Interviewer: What is the target?

Designer: A putative NAD(P)H nitroreductase from Actinomycetota, possibly just one domain of the protein. The binder is a 63-residue minibinder that meets it with two helices.

Interviewer: Here is the target sequence: MTTIDAFTQLARGRRTSLVMESDRSVDHDIIDQLCELASWAPSHKRTWPWRFASFTGDGRSRLGTTMATDMADADFGDEAKRIKTQGKYLRAPAVVVVGCEPHPNEMLHLENRDAVAAAIQNLLLGATALGLASFWSTPALTRPPKVLELCGFSPDDRIVGVIYLGWPGGTCPVPERDPVEVVRIEQ

And here is the starting binder: NEELEERKKIYEKMLRQVYMMEDILEENKEENSPEAKALAKILEIIIVLLTKEIQKIEEELKQ

Predicted structure:
Amino acid sequence: MTTIDAFTQLARGRRTSLVMESDRSVDHDIIDQLCELASWAPSHKRTWPWRFASFTGDGRSRLGTTMATDMADADFGDEAKRIKTQGKYLRAPAVVVVGCEPHPNEMLHLENRDAVAAAIQNLLLGATALGLASFWSTPALTRPPKVLELCGFSPDDRIVGVIYLGWPGGTCPVPERDPVEVVRIEQ
Amino acid sequence: NEELEERKKIYEKMLRQVYMMEDILEENKEENSPEAKALAKILEIIIVLLTKEIQKIEEELKQ
């Protein structure tokens, strides 16, 4: 198998899934490896704007309680949504919160966000290569101050994604994709 | 307490199952059906109740 064939198989095989074994943990060394891999994404002016915090065991409950507290302080969501948020991170044995350094210039701020998204995609491809299921969700709040503190992030950082990781508990269907057209300009 | 830890594991499994049911309901796109709306509310209630039970167990285990 050529390098391009292996990468093609990997990229096509990555799936969004929360179908995971509940009793099987994800080693911290694996999480560290994935975050290190993510850090090889390109960033304009080499800002390296990504931040990572991992949560396992009861840490997942602490993340949920902390996010729900930030939601309550921000008057965001009703009581049912806040309680639901307290438990939502229990859906995987490991959860990685991914933060982004902001920039006062709007264009460079967008570029930092783009760099973090590229880092997340590297993380997801790495998880797929190791045989893990993964799911990239958006947080209830993007600037939750107590969650940022819990993660060890700067209070000015933004949360770009919450990544669920676990060993697969079943198969995921392969969706069809629309064909891609490339407009060709040769003159 | 070993019994509390086992009960917590059961509730976590149940919580994951109810979330998967919620996803299936959303994917079937019967959003305007009164039956689908009623089921979605029931699933939310179950998620809330299971989350509260897990938190109660976690608090007891800290003592």

Where do they meet?

Designer: Mainly along the target's helical stretch from A80 to R91, which offers hydrophobic surface at I83 and L90, a glycine at G87, and positive charges at K84, K88 and R91. The target's D58, R60 and S61 adjoin it, as does its loop from L18 to D23. All structures and outcomes here are computed predictions, and none is a laboratory measurement.

Interviewer: Each round is compared with the reference, the best design so far. What happens with K13R?

Designer: The binder's K13, in helix 1, rests against the target's S22 and forms a salt bridge with its D23. The substitution ranks about the same, so the starting design remains the reference. Arginine keeps the bridge and loses the S22 contact, while the binder's R16 gains a hydrogen bond to that serine's backbone. Either positive side chain seems adequate.

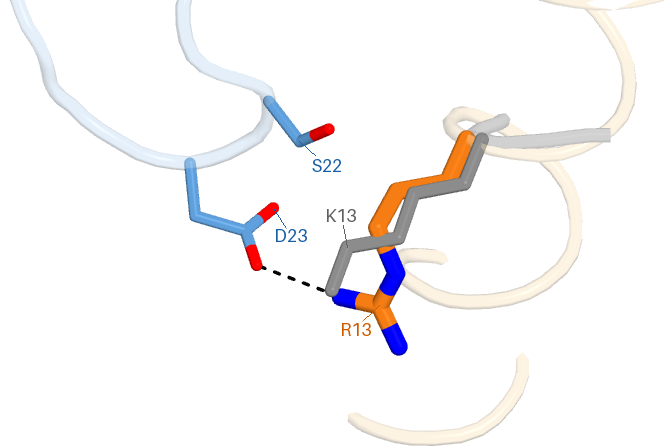
K13R beside the target's S22 and D23, with the old side chain gray, the new one orange and target residues blue. Each close-up shows one of several predicted models, with close polar atoms joined by dashes; the text follows the consensus of the predictions, so the two can differ.

Interviewer: What about E44S, in helix 2?

Designer: The binder's E44 only grazes the target's A80. Serine comes out level in the prediction and is not kept. It hydrogen-bonds to the target's K84, and the binder's D23 gains a salt bridge to the target's R91, but added contacts need not add up to an advantage.

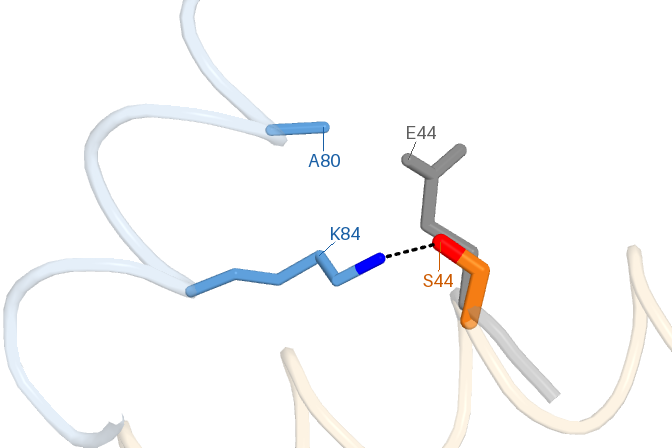
E44S with the target's A80 and K84.

Interviewer: And L15M?

Designer: The binder's L15, in helix 1, lies against the target's G87 and L90. The methionine version is a poorer predicted binder. It touches the same residues, so the contacts offer little explanation. Perhaps compact, branched leucine fits this spot more snugly than a longer, flexible chain.

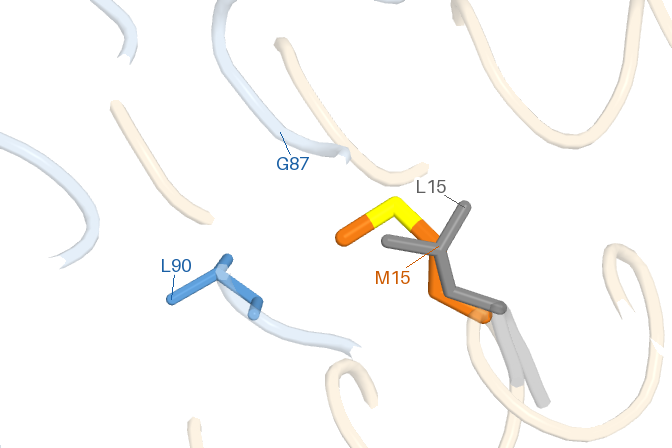
L15M with the target's G87 and L90.

Interviewer: How does E22R fare?

Designer: The binder's E22, in helix 1, makes a salt bridge with the target's K84. Arginine comes out far behind in the prediction, and the binder can no longer be placed reliably. Reversing the charge probably swaps attraction for repulsion beside this positive stretch of the target.

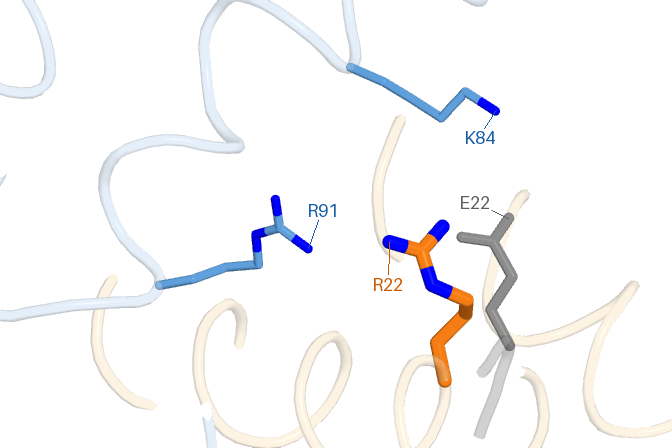
E22R with the target's K84 and R91.

Interviewer: What does E12H do?

Designer: The binder's E12, also in helix 1, pairs with the target's R60 in a salt bridge and leans on its L90. Histidine ranks far worse, with no trustworthy binding arrangement to inspect. Being mostly uncharged at neutral pH, it is presumably a poor partner for arginine.

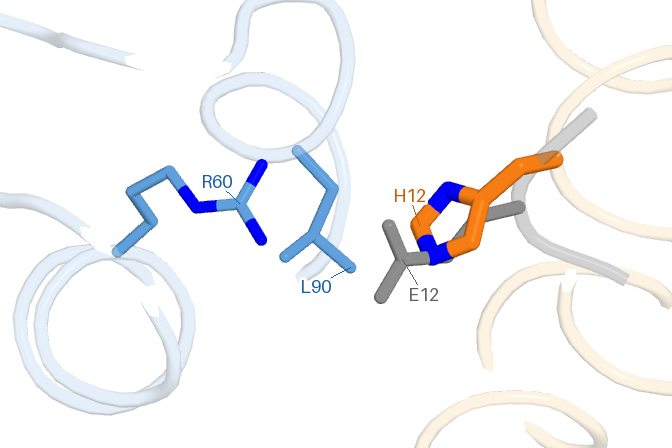
E12H with the target's R60 and L90.

Interviewer: And E12D at the same position?

Designer: This again replaces the glutamate that reaches the target's R60 and L90. It is a much poorer predicted binder, and its placement is uncertain. Aspartate retains the negative charge but is one methylene shorter, which suggests that reach matters too.

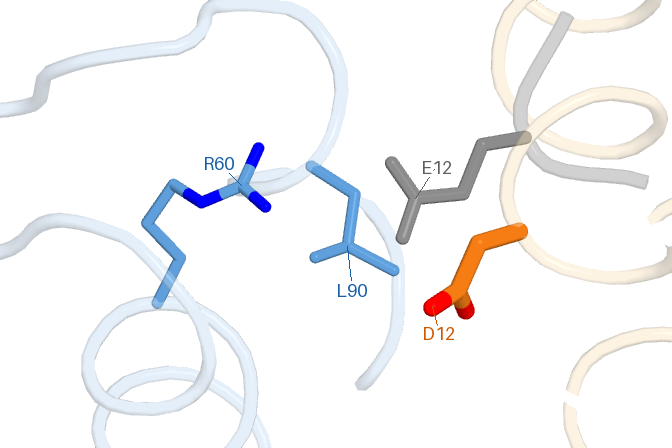
E12D with the target's R60 and L90.

Interviewer: What about Q55A?

Designer: The binder's Q55, in helix 2, sits against the target's Q86 and hydrogen-bonds to it. The ranking is essentially unchanged, and the reference stays. Alanine merely brushes Q86, so the hydrogen bond appears dispensable, perhaps because water serves those polar groups about as well.

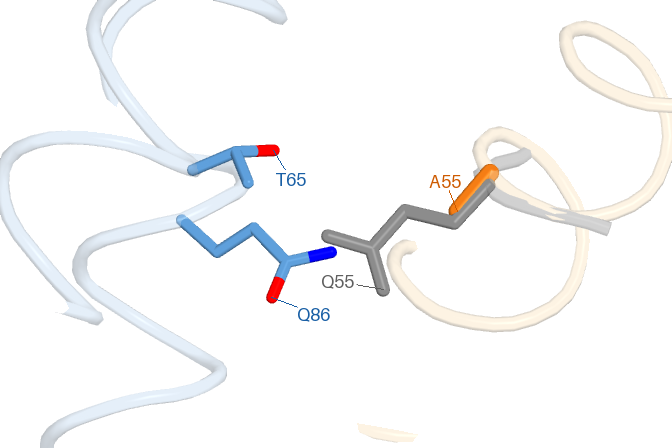
Q55A with the target's T65 and Q86.

Interviewer: How about E44W?

Designer: This replaces the binder's glutamate that just skims the target's A80. Tryptophan ranks far worse, and no dependable complex emerges. Since serine is tolerated, losing the charge is an unlikely explanation. The large ring may crowd the target's helix, so even a lightly contacting position can have little room.

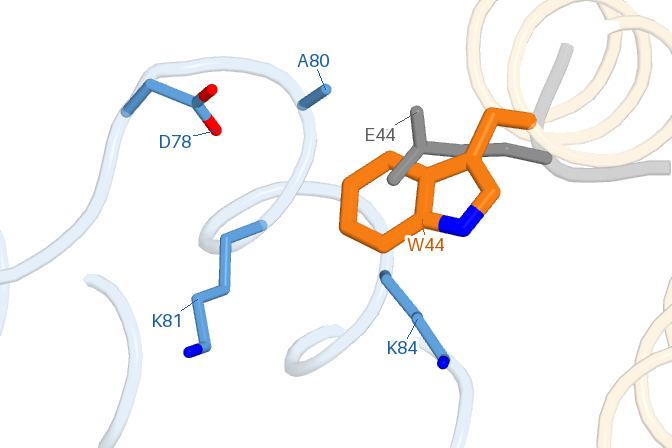
E44W with the target's D78, A80, K81 and K84.

Interviewer: What happens with Y19Q?

Designer: The binder's Y19, in helix 1, lies along the target's K88 and R91 and hydrogen-bonds to the backbone of its K84. Glutamine comes out behind in the prediction. It keeps R91 and bonds to the target's G87 backbone instead, but leaves K88. New salt bridges appear elsewhere, while the binder's E12 loses its hold on the target's R60 and L90. The ring's broad surface may help seat the whole helix.

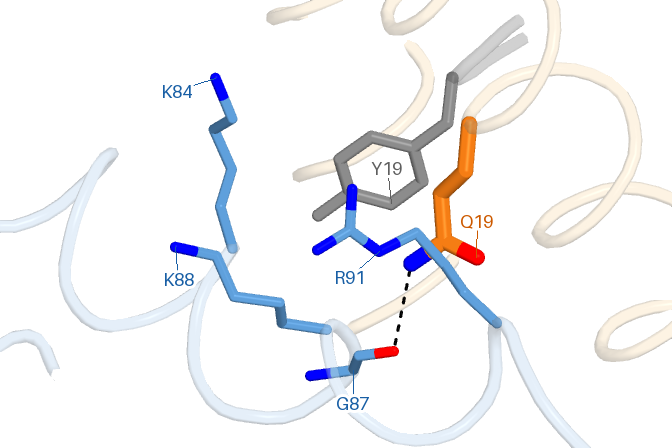
Y19Q with the target's K84, G87, K88 and R91.

Interviewer: And E22P?

Designer: The binder again gives up the glutamate paired with the target's K84. The result is a far poorer predicted binder, with no credible position on the target. Like arginine, proline cannot make that salt bridge. It also lacks the backbone NH that a helix relies on, so it may distort helix 1.

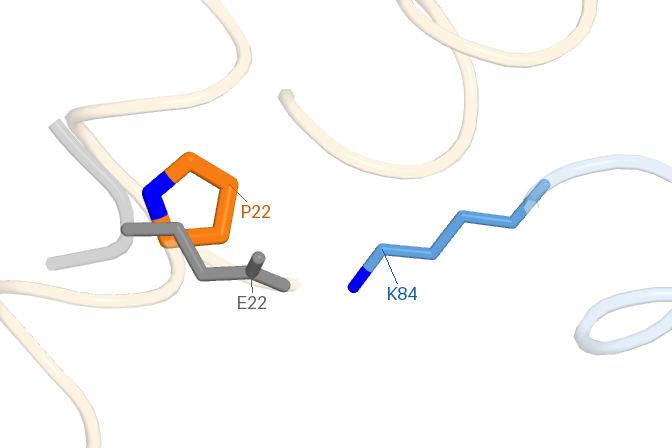
E22P with the target's K84.

Interviewer: What about E12Q?

Designer: The binder's E12 is the residue bridging to the target's R60 and touching its L90. Glutamine falls far behind in the prediction, leaving the binding mode unresolved. It has nearly glutamate's shape without the charge. Taken with histidine and aspartate, this implies the position needs both negative charge and sufficient length.

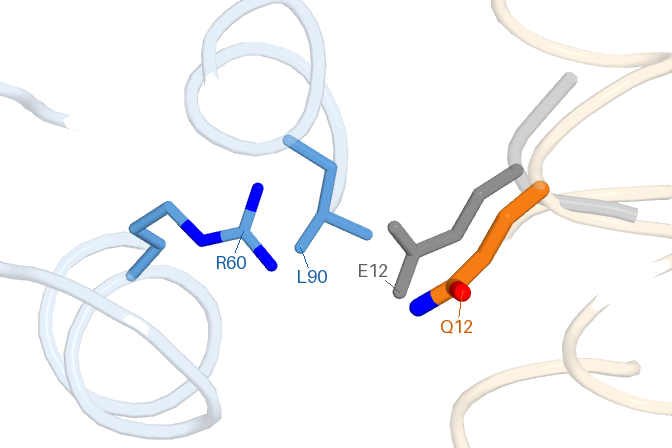
E12Q with the target's R60 and L90.

Interviewer: How does I54V do?

Designer: The binder's I54, in helix 2, nestles against the target's L90. Valine ranks worse. One carbon smaller, it hardly reaches L90, and the binder's K13 and R16 lose contact with the target's S22 and A92, respectively. The extra carbon likely helps bury the target's leucine.

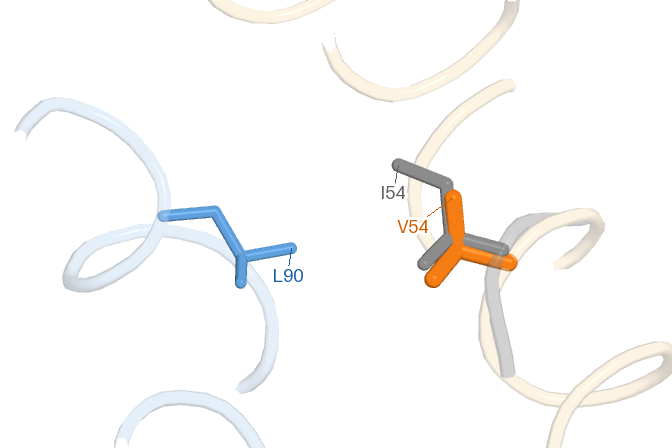
I54V with the target's L90.

Interviewer: And L15F?

Designer: This replaces the binder's leucine over the target's G87 and L90. Phenylalanine comes out behind in the prediction. It still touches both, but the binder's E12 slips off L90, its Y19 loses the backbone hydrogen bond, and its K8 approaches the target's like-charged R60. The ring may nudge the helix out of place. With methionine also behind, shape seems to matter beyond hydrophobicity.

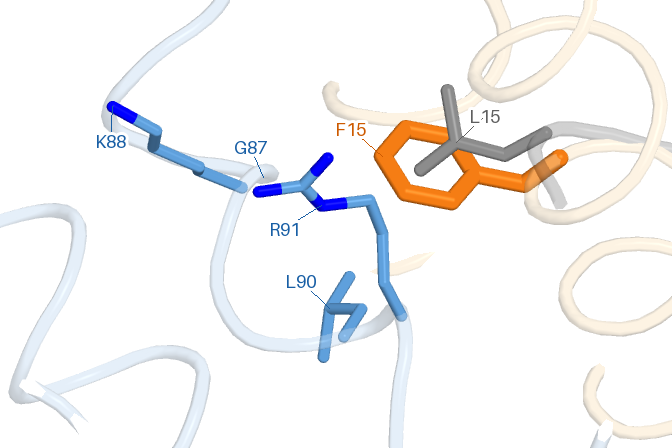
L15F with the target's G87, K88, L90 and R91.

Interviewer: What does Y19F do?

Designer: The binder's tyrosine contacts the target's K88 and R91 and hydrogen-bonds to its K84 backbone. The phenylalanine version is a better predicted binder and becomes the reference. The hydrogen bond is gone, but the ring now lies across the target's K84, G87, K88 and R91, and the binder's M20 reaches the target's V19. Without the hydroxyl, the ring may settle closer over the glycine, which has no side chain in the way, and between the nonpolar stems of the charged residues.

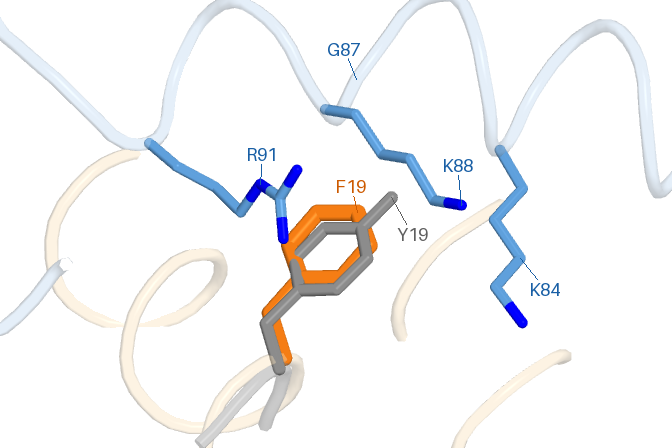
Y19F with the target's K84, G87, K88 and R91.

Interviewer: With F19 carried forward, what about R16H?

Designer: The binder's R16, in helix 1, touches the target's S22, R91 and A92 and hydrogen-bonds to its L90 backbone, although it sits near the positive R60. Histidine ranks worse. It bonds to the target's L18 and R91 backbones, but arginine's packing disappears, as do the contacts of the binder's K13 with the target's S22 and the binder's M20 with the target's V19. The long side chain apparently contributes more than the nearby like charge costs.

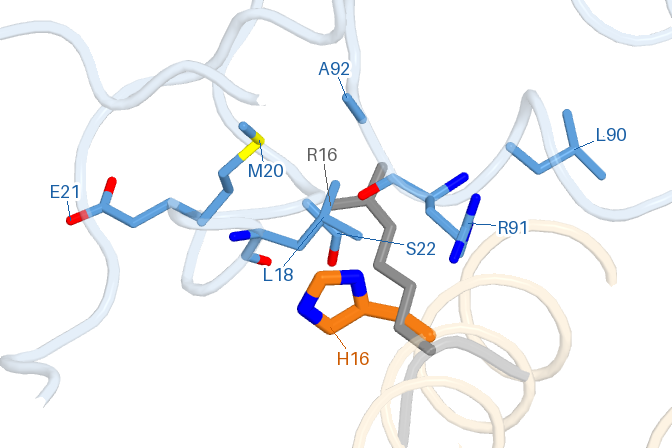
R16H with the target's L18, M20, E21, S22, L90, R91 and A92.

Interviewer: And F19M?

Designer: In the reference, the binder's F19 spans the target's K84, G87, K88 and R91. Methionine is a poorer predicted binder, so phenylalanine stays. The new side chain keeps K88 and R91 but loses K84 and G87, and salt bridges gained elsewhere do not compensate. Together with the glutamine result, this points to a preference for a flat aromatic ring.

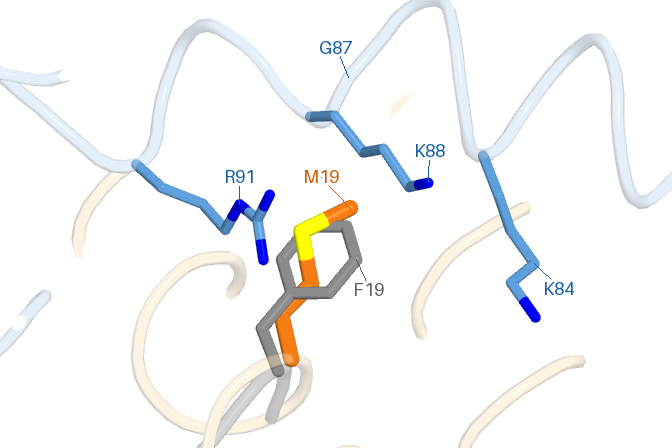
F19M with the target's K84, G87, K88 and R91.

Interviewer: What happens with Q55F?

Designer: In the reference, the binder's Q55 hydrogen-bonds to the target's Q86. Phenylalanine comes out ahead in the prediction and is carried forward. Its ring rests against the target's S61 and Q86, and the binder's E44 gains contact with the target's K84. Since alanine makes no difference here, the gain probably comes from covering more surface than from removing glutamine.

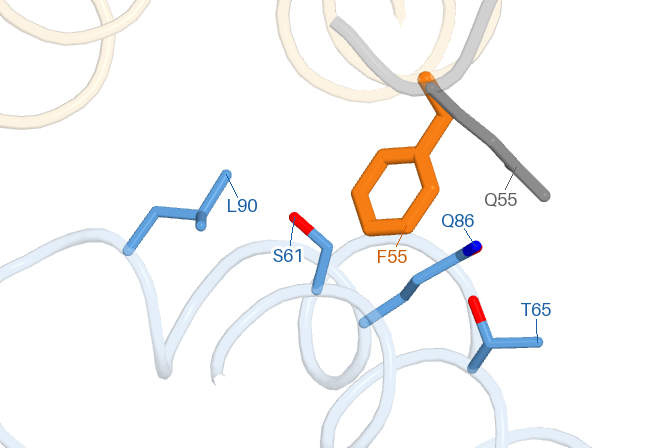
Q55F with the target's S61, T65, Q86 and L90.

Interviewer: Which design is best overall?

Designer: The one carrying Y19F and Q55F. It is a far better predicted binder than the start, and its interface is modelled with confidence.

Its sequence is: NEELEERKKIYEKMLRQVFMMEDILEENKEENSPEAKALAKILEIIIVLLTKEIFKIEEELKQ

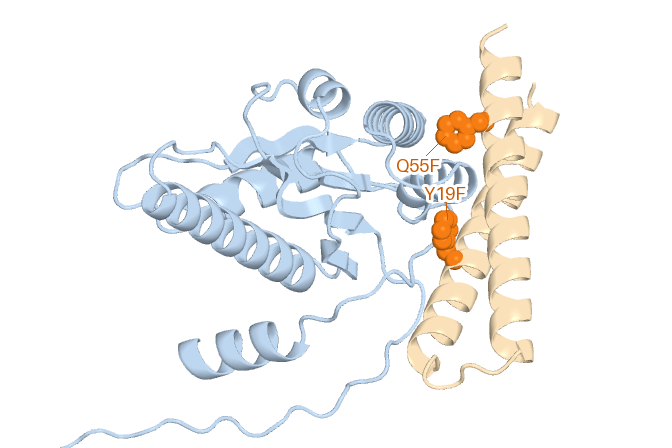
The final complex, with the target pale blue, the binder pale orange and the side chains that differ from the start as orange spheres.

Interviewer: So what does this target want from a binder?

Designer: The predictions favor a closely fitted hydrophobic center flanked by charge pairs. On the binder, that means L15 over the target's G87 and L90, I54 against its L90, F19 along its G87, K88 and R91, and F55 against its S61 and Q86. The binder's I47, V48, T51 and K52 also line the target's helix, though their importance is untested.

For charges, the predictions favor the binder's E12 facing the target's R60 and the binder's E22 facing the target's K84. They also prefer arginine to histidine at binder position 16, while position 13 accepts lysine or arginine opposite the target's D23.

The largest predicted losses come from shortening or neutralizing the binder's E12, putting arginine or proline at 22, or putting tryptophan at 44. Also avoid methionine or phenylalanine at 15, nonaromatic side chains at 19, and shrinking I54. The modelled gains both come where a side-chain hydrogen bond gives way to a well-placed nonpolar ring.